Mutating a minibinder against an ANTAR domain-containing protein

Our target is an ANTAR domain-containing protein from Mycobacteriaceae.

Here is the target sequence: MTTPSRREDPSSRRMIDLATGMLMGLRGCSERDAFDDLVKAVHETGIGPAALATALVHLVGGERDGVPHQTEAALVWGHLLPARVASAAVAE

And here is the starting minibinder: SVTVEDESGRVTIGPDPDKPRGLILRLPEGNTIKLDRVERTVVINDRETISTTNMSEDDIYLLIVLLLRRFITPELVELVLDALYDYIFN

A model of the two together, with the target as the first chain:
């Protein structure tokens, strides 16, 4: 029998926290509003919150290594980003 | 059902009366989160439905964390997650 841990991967939880902070800064919104934004993104894309959060963190950080769902994250949040970061997201 | 409570609020975890093998989390101010492992859905306040069909266990857990943070304090979220784990695996 597999004994699951306390149900979350610590690195996934860290990505959620980073993405939340990034959304708060990008939107100028509350932490609760940032959580709502992530939930809406999950609802619209069907993609899990850890994957979306990771994609957003990489998108904002200008990371060009392909991560899953980076295109979807750019579609959801690209309009919030400065021009230089948005250009990196379009690189495919 | 199980009740989790601190100074900030009270949450009840129990069977969903409307769904076979579903769970309902009853949150402050009448808010609800319903988990249905057969239909692979999470329903918020009987209005917003999120499909979990393509989500891992970790993703579902993190989704629950995000949803709970809408309604309760971070400290109570941790107590609720522990209780939810015990409820499911006990």
């Amino acid at each position: 029998m597999t004994t699951p841990s306390r149900r979350e991967d610590p690195s996934s939880r860290r990505m959620i926290d980073l993405a939340t902070g990034m959304l708060m800064g990008l939107r100028g919104c509350s932490e609760r509003d940032a959580f709502d934004d992530l939930v809406k993104a999950v609802h619209e894309t069907g993609i899990g919150p850890a994957a979306l959060a990771t994609a957003l963190v990489h998108l904002v950080g200008g990371e060009r290594d392909g991560v899953p769902h980076q295109t979807e994250a750019a579609l959801v949040w690209g309009h919030l980003l400065p021009a230089r970061v948005a250009s990196a997201a379009v690189a495919e | 059902s199980v009740t989790v409570e601190d100074e900030s609020g009270r949450v009840t975890i129990g069977p969903d009366p409307d769904k076979p093998r579903g769970l309902i989390l009853r949150l402050p101010e009448g808010n609800t989160i319903k988990l249905d492992r057969v239909e692979r859905t999470v329903v918020i306040n009987d209005r917003e439905t999120i499909s979990t069909t393509n989500m891992s266990e970790d993703d579902i857990y993190l989704l629950i964390v995000l949803l709970l943070r809408r309604f309760i304090t971070p400290e109570l979220v941790e107590l609720v997650l522990d209780a939810l784990y015990d409820y499911i695996f006990n």

Every structure and binding effect we discuss is computed, not measured.

We begin with T52L/D58L/I72V/F89L. If the binder acquires these mutations, the complex is predicted to be about as stable as before. Binder Asp58 only grazes target Arg7, while Leu58 rests against target Asp9. The other three positions have no lasting contact with the target in either form. The starting design remains our baseline, the best so far, on which each variant is built.

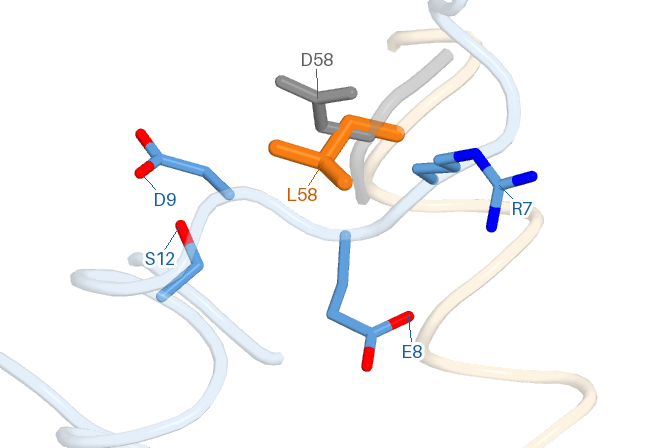
D58L is shown with target Arg7, Glu8, Asp9 and Ser12, with the old side chain in gray, the new one in orange and target residues in blue. Each close-up shows one of several predicted models, with close polar atoms joined by dashes; the discussion ignores those that don't recur across predictions.

Now take E78W, in the binder's second helix. For predicted binding, this mutation is harmful. Glu78 forms a salt bridge with target Arg13, and with tryptophan there, the binder cannot be placed reliably. Losing the charge pair may be the trouble, or adding a bulky ring, or both. We keep Glu78.

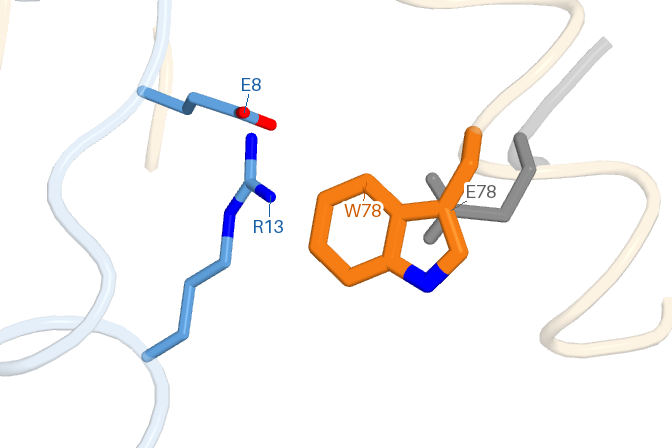
E78W is shown with target Glu8 and Arg13.

With D59N, in the first helix, the binder is expected to be far looser than the baseline. Asp59 lies against target Gly48 and Pro49, where a loop runs into a helix. The asparagine variant has no dependable pose to inspect. Since the two side chains are nearly the same size, I suspect the missing negative charge, and we set this variant aside.

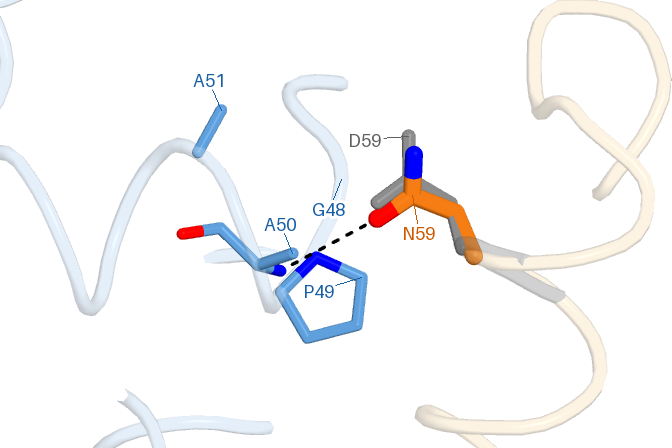
D59N is shown with target Gly48, Pro49, Ala50 and Ala51.

Further along that binder helix, R69H strengthens predicted binding. Arg69 pairs with target Glu31 and leans on target Phe35. His69 gives up the salt bridge, stays against Phe35 and makes a backbone hydrogen bond to target Arg32. A compact ring may suit this aromatic neighbor better than a long, flexible chain does. His69 joins the baseline.

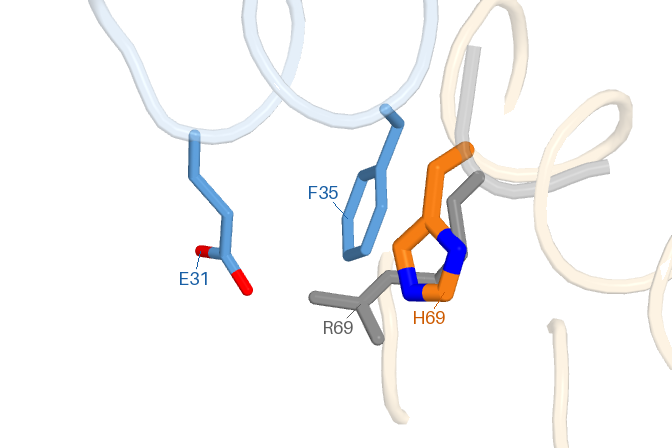
R69H is shown with target Glu31 and Phe35.

Suppose the binder now acquires D59E. The modelled complex becomes more stable. Glu59 keeps the aspartate's contacts with target Gly48 and Pro49, reaches Ala50, and hydrogen bonds to the backbone of Ala50 and Ala51. The start of a helix exposes amide groups that welcome a carboxylate, and the extra methylene plausibly brings them within reach. Elsewhere, binder Leu62 gains contact with target Ile16, and binder Tyr85 bonds to the backbone of target Arg6 and Arg7. We carry Glu59 forward.

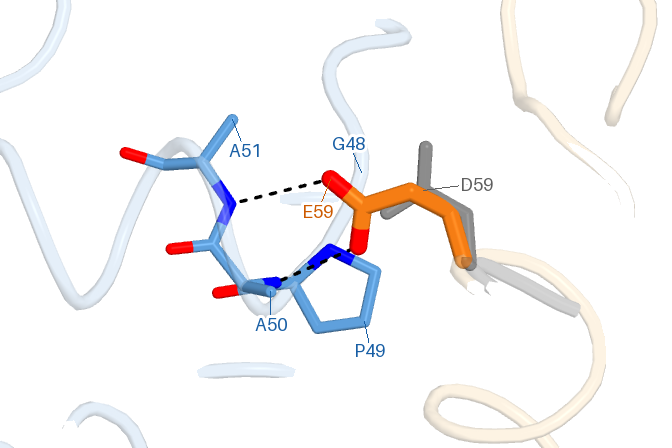
D59E is shown with target Gly48, Pro49, Ala50 and Ala51.

For computed binding, R70A in the first helix is very harmful. Arg70 makes a salt bridge with target Asp36, whereas alanine offers only a backbone hydrogen bond to target Arg32. That appears to be a poor substitute for the charge pair, so Arg70 stays.

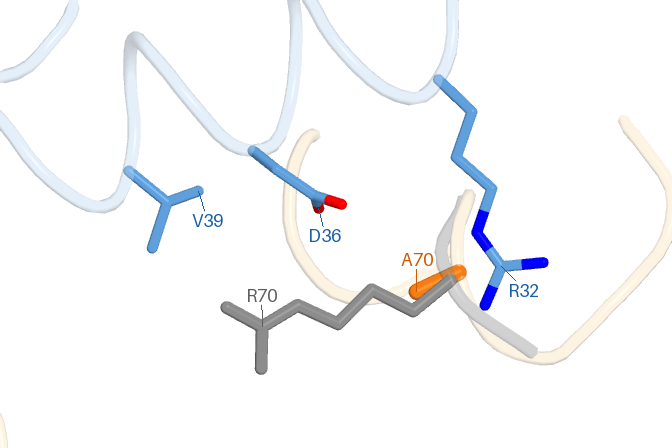
R70A is shown with target Arg32, Asp36 and Val39.

With L81E, in the second helix, the prediction is a tighter binder than the baseline. Leu81 hardly reaches target Arg13, but Glu81 forms a salt bridge with it, and binder Glu78 loses its own. Binder Glu48 also comes against target His43, while binder Tyr85 loses its bonds to the target backbone. My reading is that position 81 is a better place from which to offer Arg13 an acid. Glu81 enters the baseline.

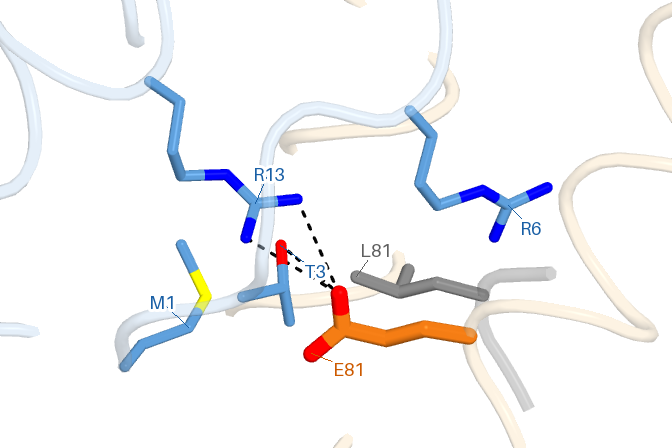
L81E is shown with target Met1, Thr3, Arg6 and Arg13.

Back in the first helix, L66F greatly weakens predicted binding. Leu66 nestles among target Phe35, Val39 and Pro49, and the phenylalanine variant finds no convincing placement. Both side chains are hydrophobic, so the likely problem is a ring too large or rigid for the space. We keep the leucine.

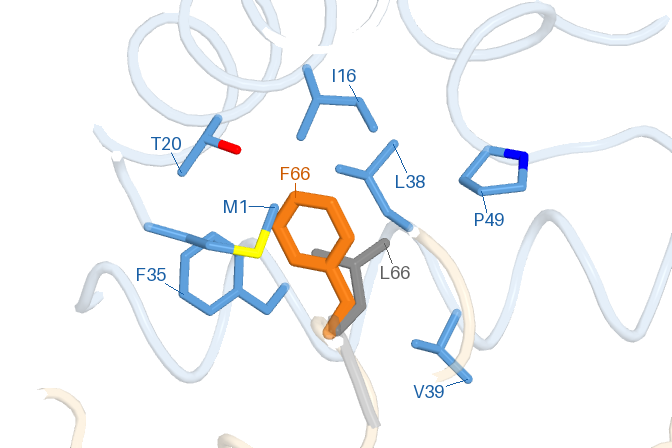
L66F is overlaid on the baseline's pose, with target residues including Ile16, Phe35, Leu38, Val39 and Pro49.

If we give the binder E81D, the complex is expected to be about as stable as before. The shorter acid retains the salt bridge to target Arg13 and adds one to target Arg6, and binder Tyr61 gains hydrogen bonds to both. Either acid seems to serve, though the contacts do not explain why these additions bring no benefit. Glu81 stays.

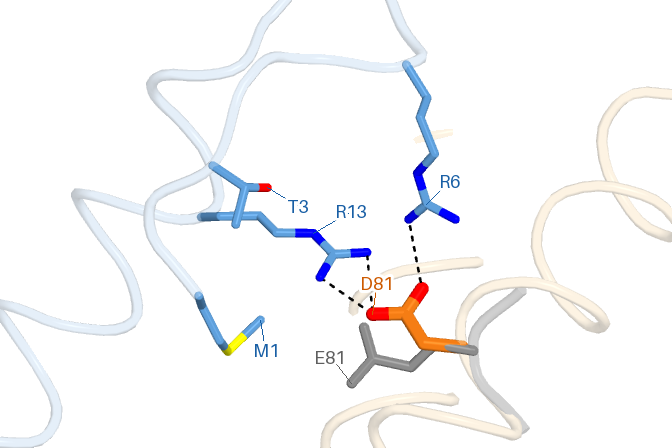
E81D is shown with target Met1, Thr3, Arg6 and Arg13.

For modelled binding, F71Y makes little difference. This position is on the first helix, but neither ring engages the target consistently, so the added hydroxyl has no evident partner there. Binder Glu48 loses its contact with target His43 at no apparent cost. The baseline stands.

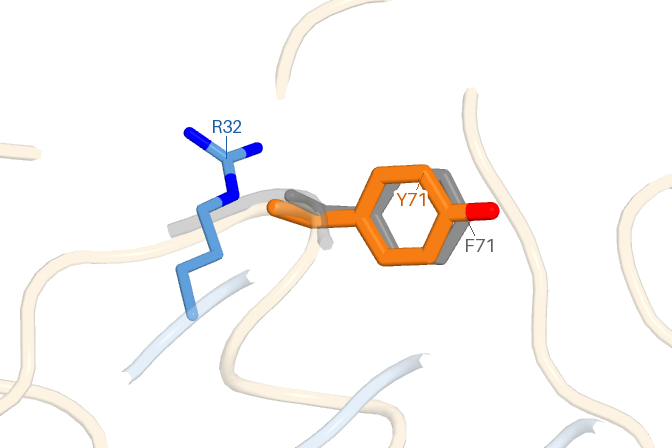
F71Y is shown with target Arg32.

With E59L, the computed binding is far looser than the baseline's. Leucine's side chain cannot make the glutamate's hydrogen bonds to the backbone of target Ala50 and Ala51, and the variant's placement is uncertain. Taken with the asparagine result, this suggests that the site wants a carboxylate. We retain Glu59.

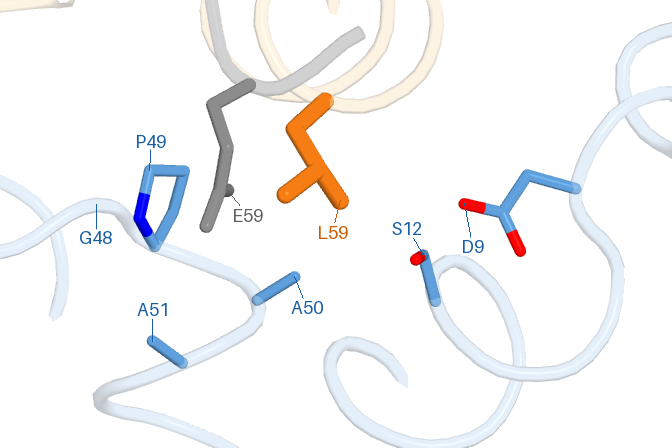
E59L is shown with target Asp9, Ser12 and Gly48 through Ala51.

Next, L67Y sharply weakens predicted binding. Leu67, on the first helix, touches target Val39, and so does Tyr67, so the contacts alone do not explain the drop. Perhaps a large ring with a polar tip fits less comfortably than a compact aliphatic group. We leave it behind.

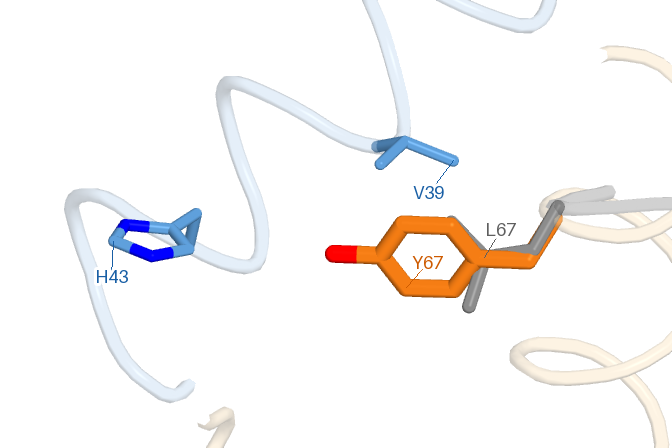
L67Y is shown with target Val39 and His43.

Assuming the binder acquires N90E, the predicted stability is about the same. This is the binder's C-terminal residue, and neither side chain holds a contact with the target. The baseline is unchanged.

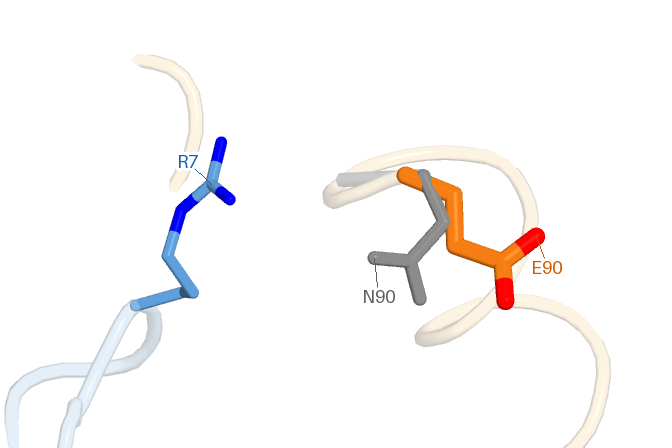
N90E is shown with target Arg7.

Now consider N54L/L63W/H69Q/R70K. For predicted binding, this combination is very harmful. In the baseline, Asn54 brushes target Gly46 from a loop, Leu63 sits against target Val42 and Pro49, His69 engages target Arg32 and Phe35, and Arg70 pairs with target Asp36. The variant gives no trustworthy pose. Tryptophan might crowd the interface, or lysine might pair less well with Asp36, but we cannot blame any one mutation. We keep none of them.

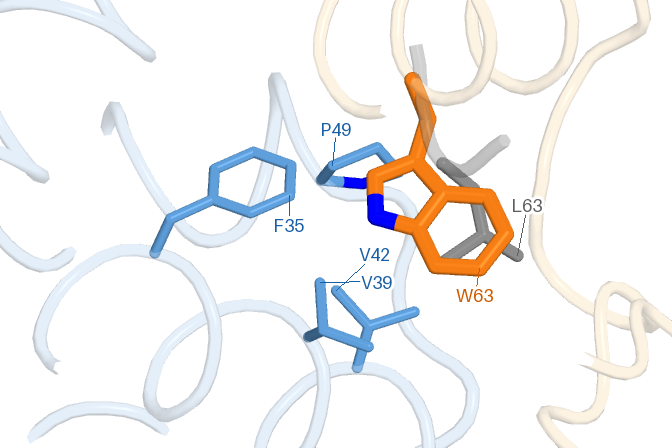
L63W is shown with target Phe35, Val39, Val42 and Pro49.

With E59D/L62F/L67I/Y85L, the binder is expected to be tighter than the baseline. Leu62 touches target Arg13 and Ile16, and Phe62 extends that footprint to target Glu8 and Ser12. Ile67 preserves the contact with target Val39. Asp59 stays on target Gly48 and Pro49 but lacks the glutamate's hydrogen bonds. Where Tyr85 rests on target Arg6, Leu85 only skims target Arg7 and Glu8.

Around them, binder Met55 meets target Val42, binder Asp58 hydrogen bonds to target Ser12 and the backbone of Asp9, and binder Leu63 leaves target Pro49. The broader ring and new bonds may outweigh the losses, but no mutation is tested alone, so we cannot conclude that aspartate now beats glutamate at 59. All four go into the baseline.

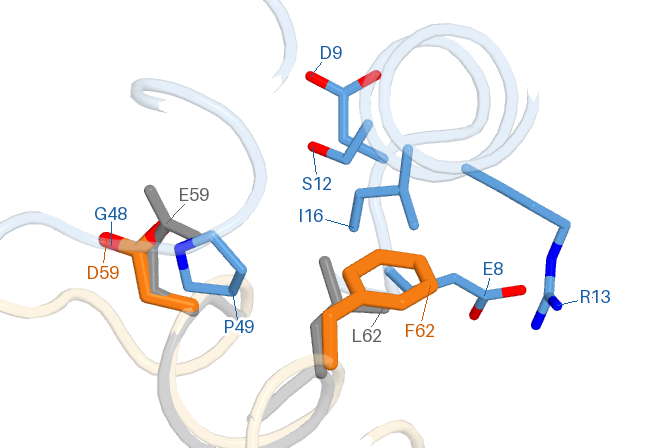
L62F and E59D are shown with target Glu8, Asp9, Ser12, Arg13, Ile16, Gly48 and Pro49.

E57D/D58E/L85Y/F89H leaves predicted binding essentially unchanged. Shortening binder Glu57 loses a salt bridge to target Arg6. Glu58 keeps the bond to the backbone of target Asp9 and touches Glu8, but loses Ser12. Tyr85 settles against target Arg7 and Glu8, while His89 gives up the contacts Phe89 makes with target Arg6 through Glu8. Elsewhere, target Glu8 gains a hydrogen bond from binder Tyr61 but comes near the like charge of binder Glu81. Gains and losses may cancel, and we keep the baseline.

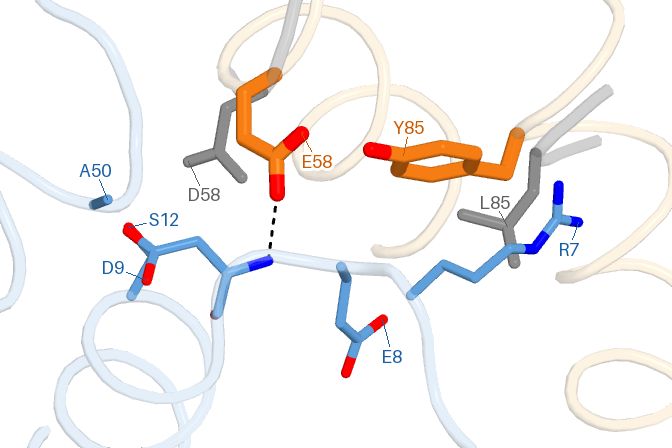
D58E and L85Y are shown with target Arg7, Glu8, Asp9, Ser12 and Ala50.

So the best design overall carries L62F/L67I/H69/Glu81 chemistry at its interface; written against the start, it is L62F/L67I/R69H/L81E/Y85L, with position 59 back at aspartate. It is predicted to bind far better than the start, and its interface is modelled with confidence.

Here is its sequence: SVTVEDESGRVTIGPDPDKPRGLILRLPEGNTIKLDRVERTVVINDRETISTTNMSEDDIYFLIVLILHRFITPELVELVEDALLDYIFN

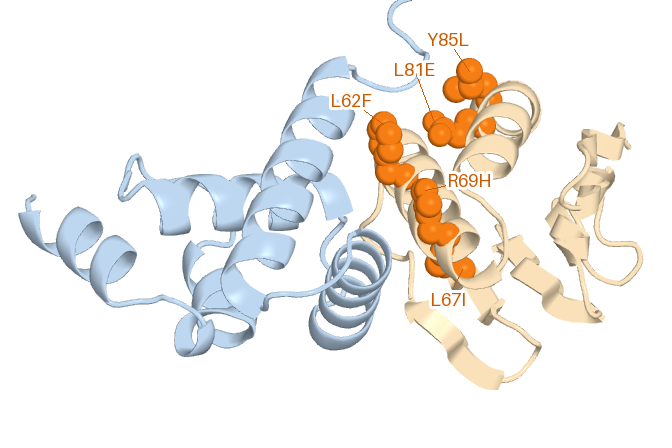
The whole final complex is shown with the target in pale blue, the binder in pale orange and side chains that differ from the start as orange spheres.

What, then, does this target want? The predictions favor a hydrophobic face on the binder's first helix: Leu66 against target Phe35, Leu38 and Pro49, leucine or isoleucine at 67 against target Val39, and Leu63 against target Val42. They prefer histidine to arginine at 69, and accommodate Phe62 beside target Ile16, though that evidence comes from a combination.

Around this face, they favor an acid at binder position 59, by the start of the target helix at Pro49, an acid at 81 for target Arg13, and arginine at 70 for target Asp36. Mutations at positions that do not touch the target offer little. What they tell us to avoid is a neutral side chain at 59, trimming away Arg70, tryptophan at 78, and aromatic rings at 66 or 67.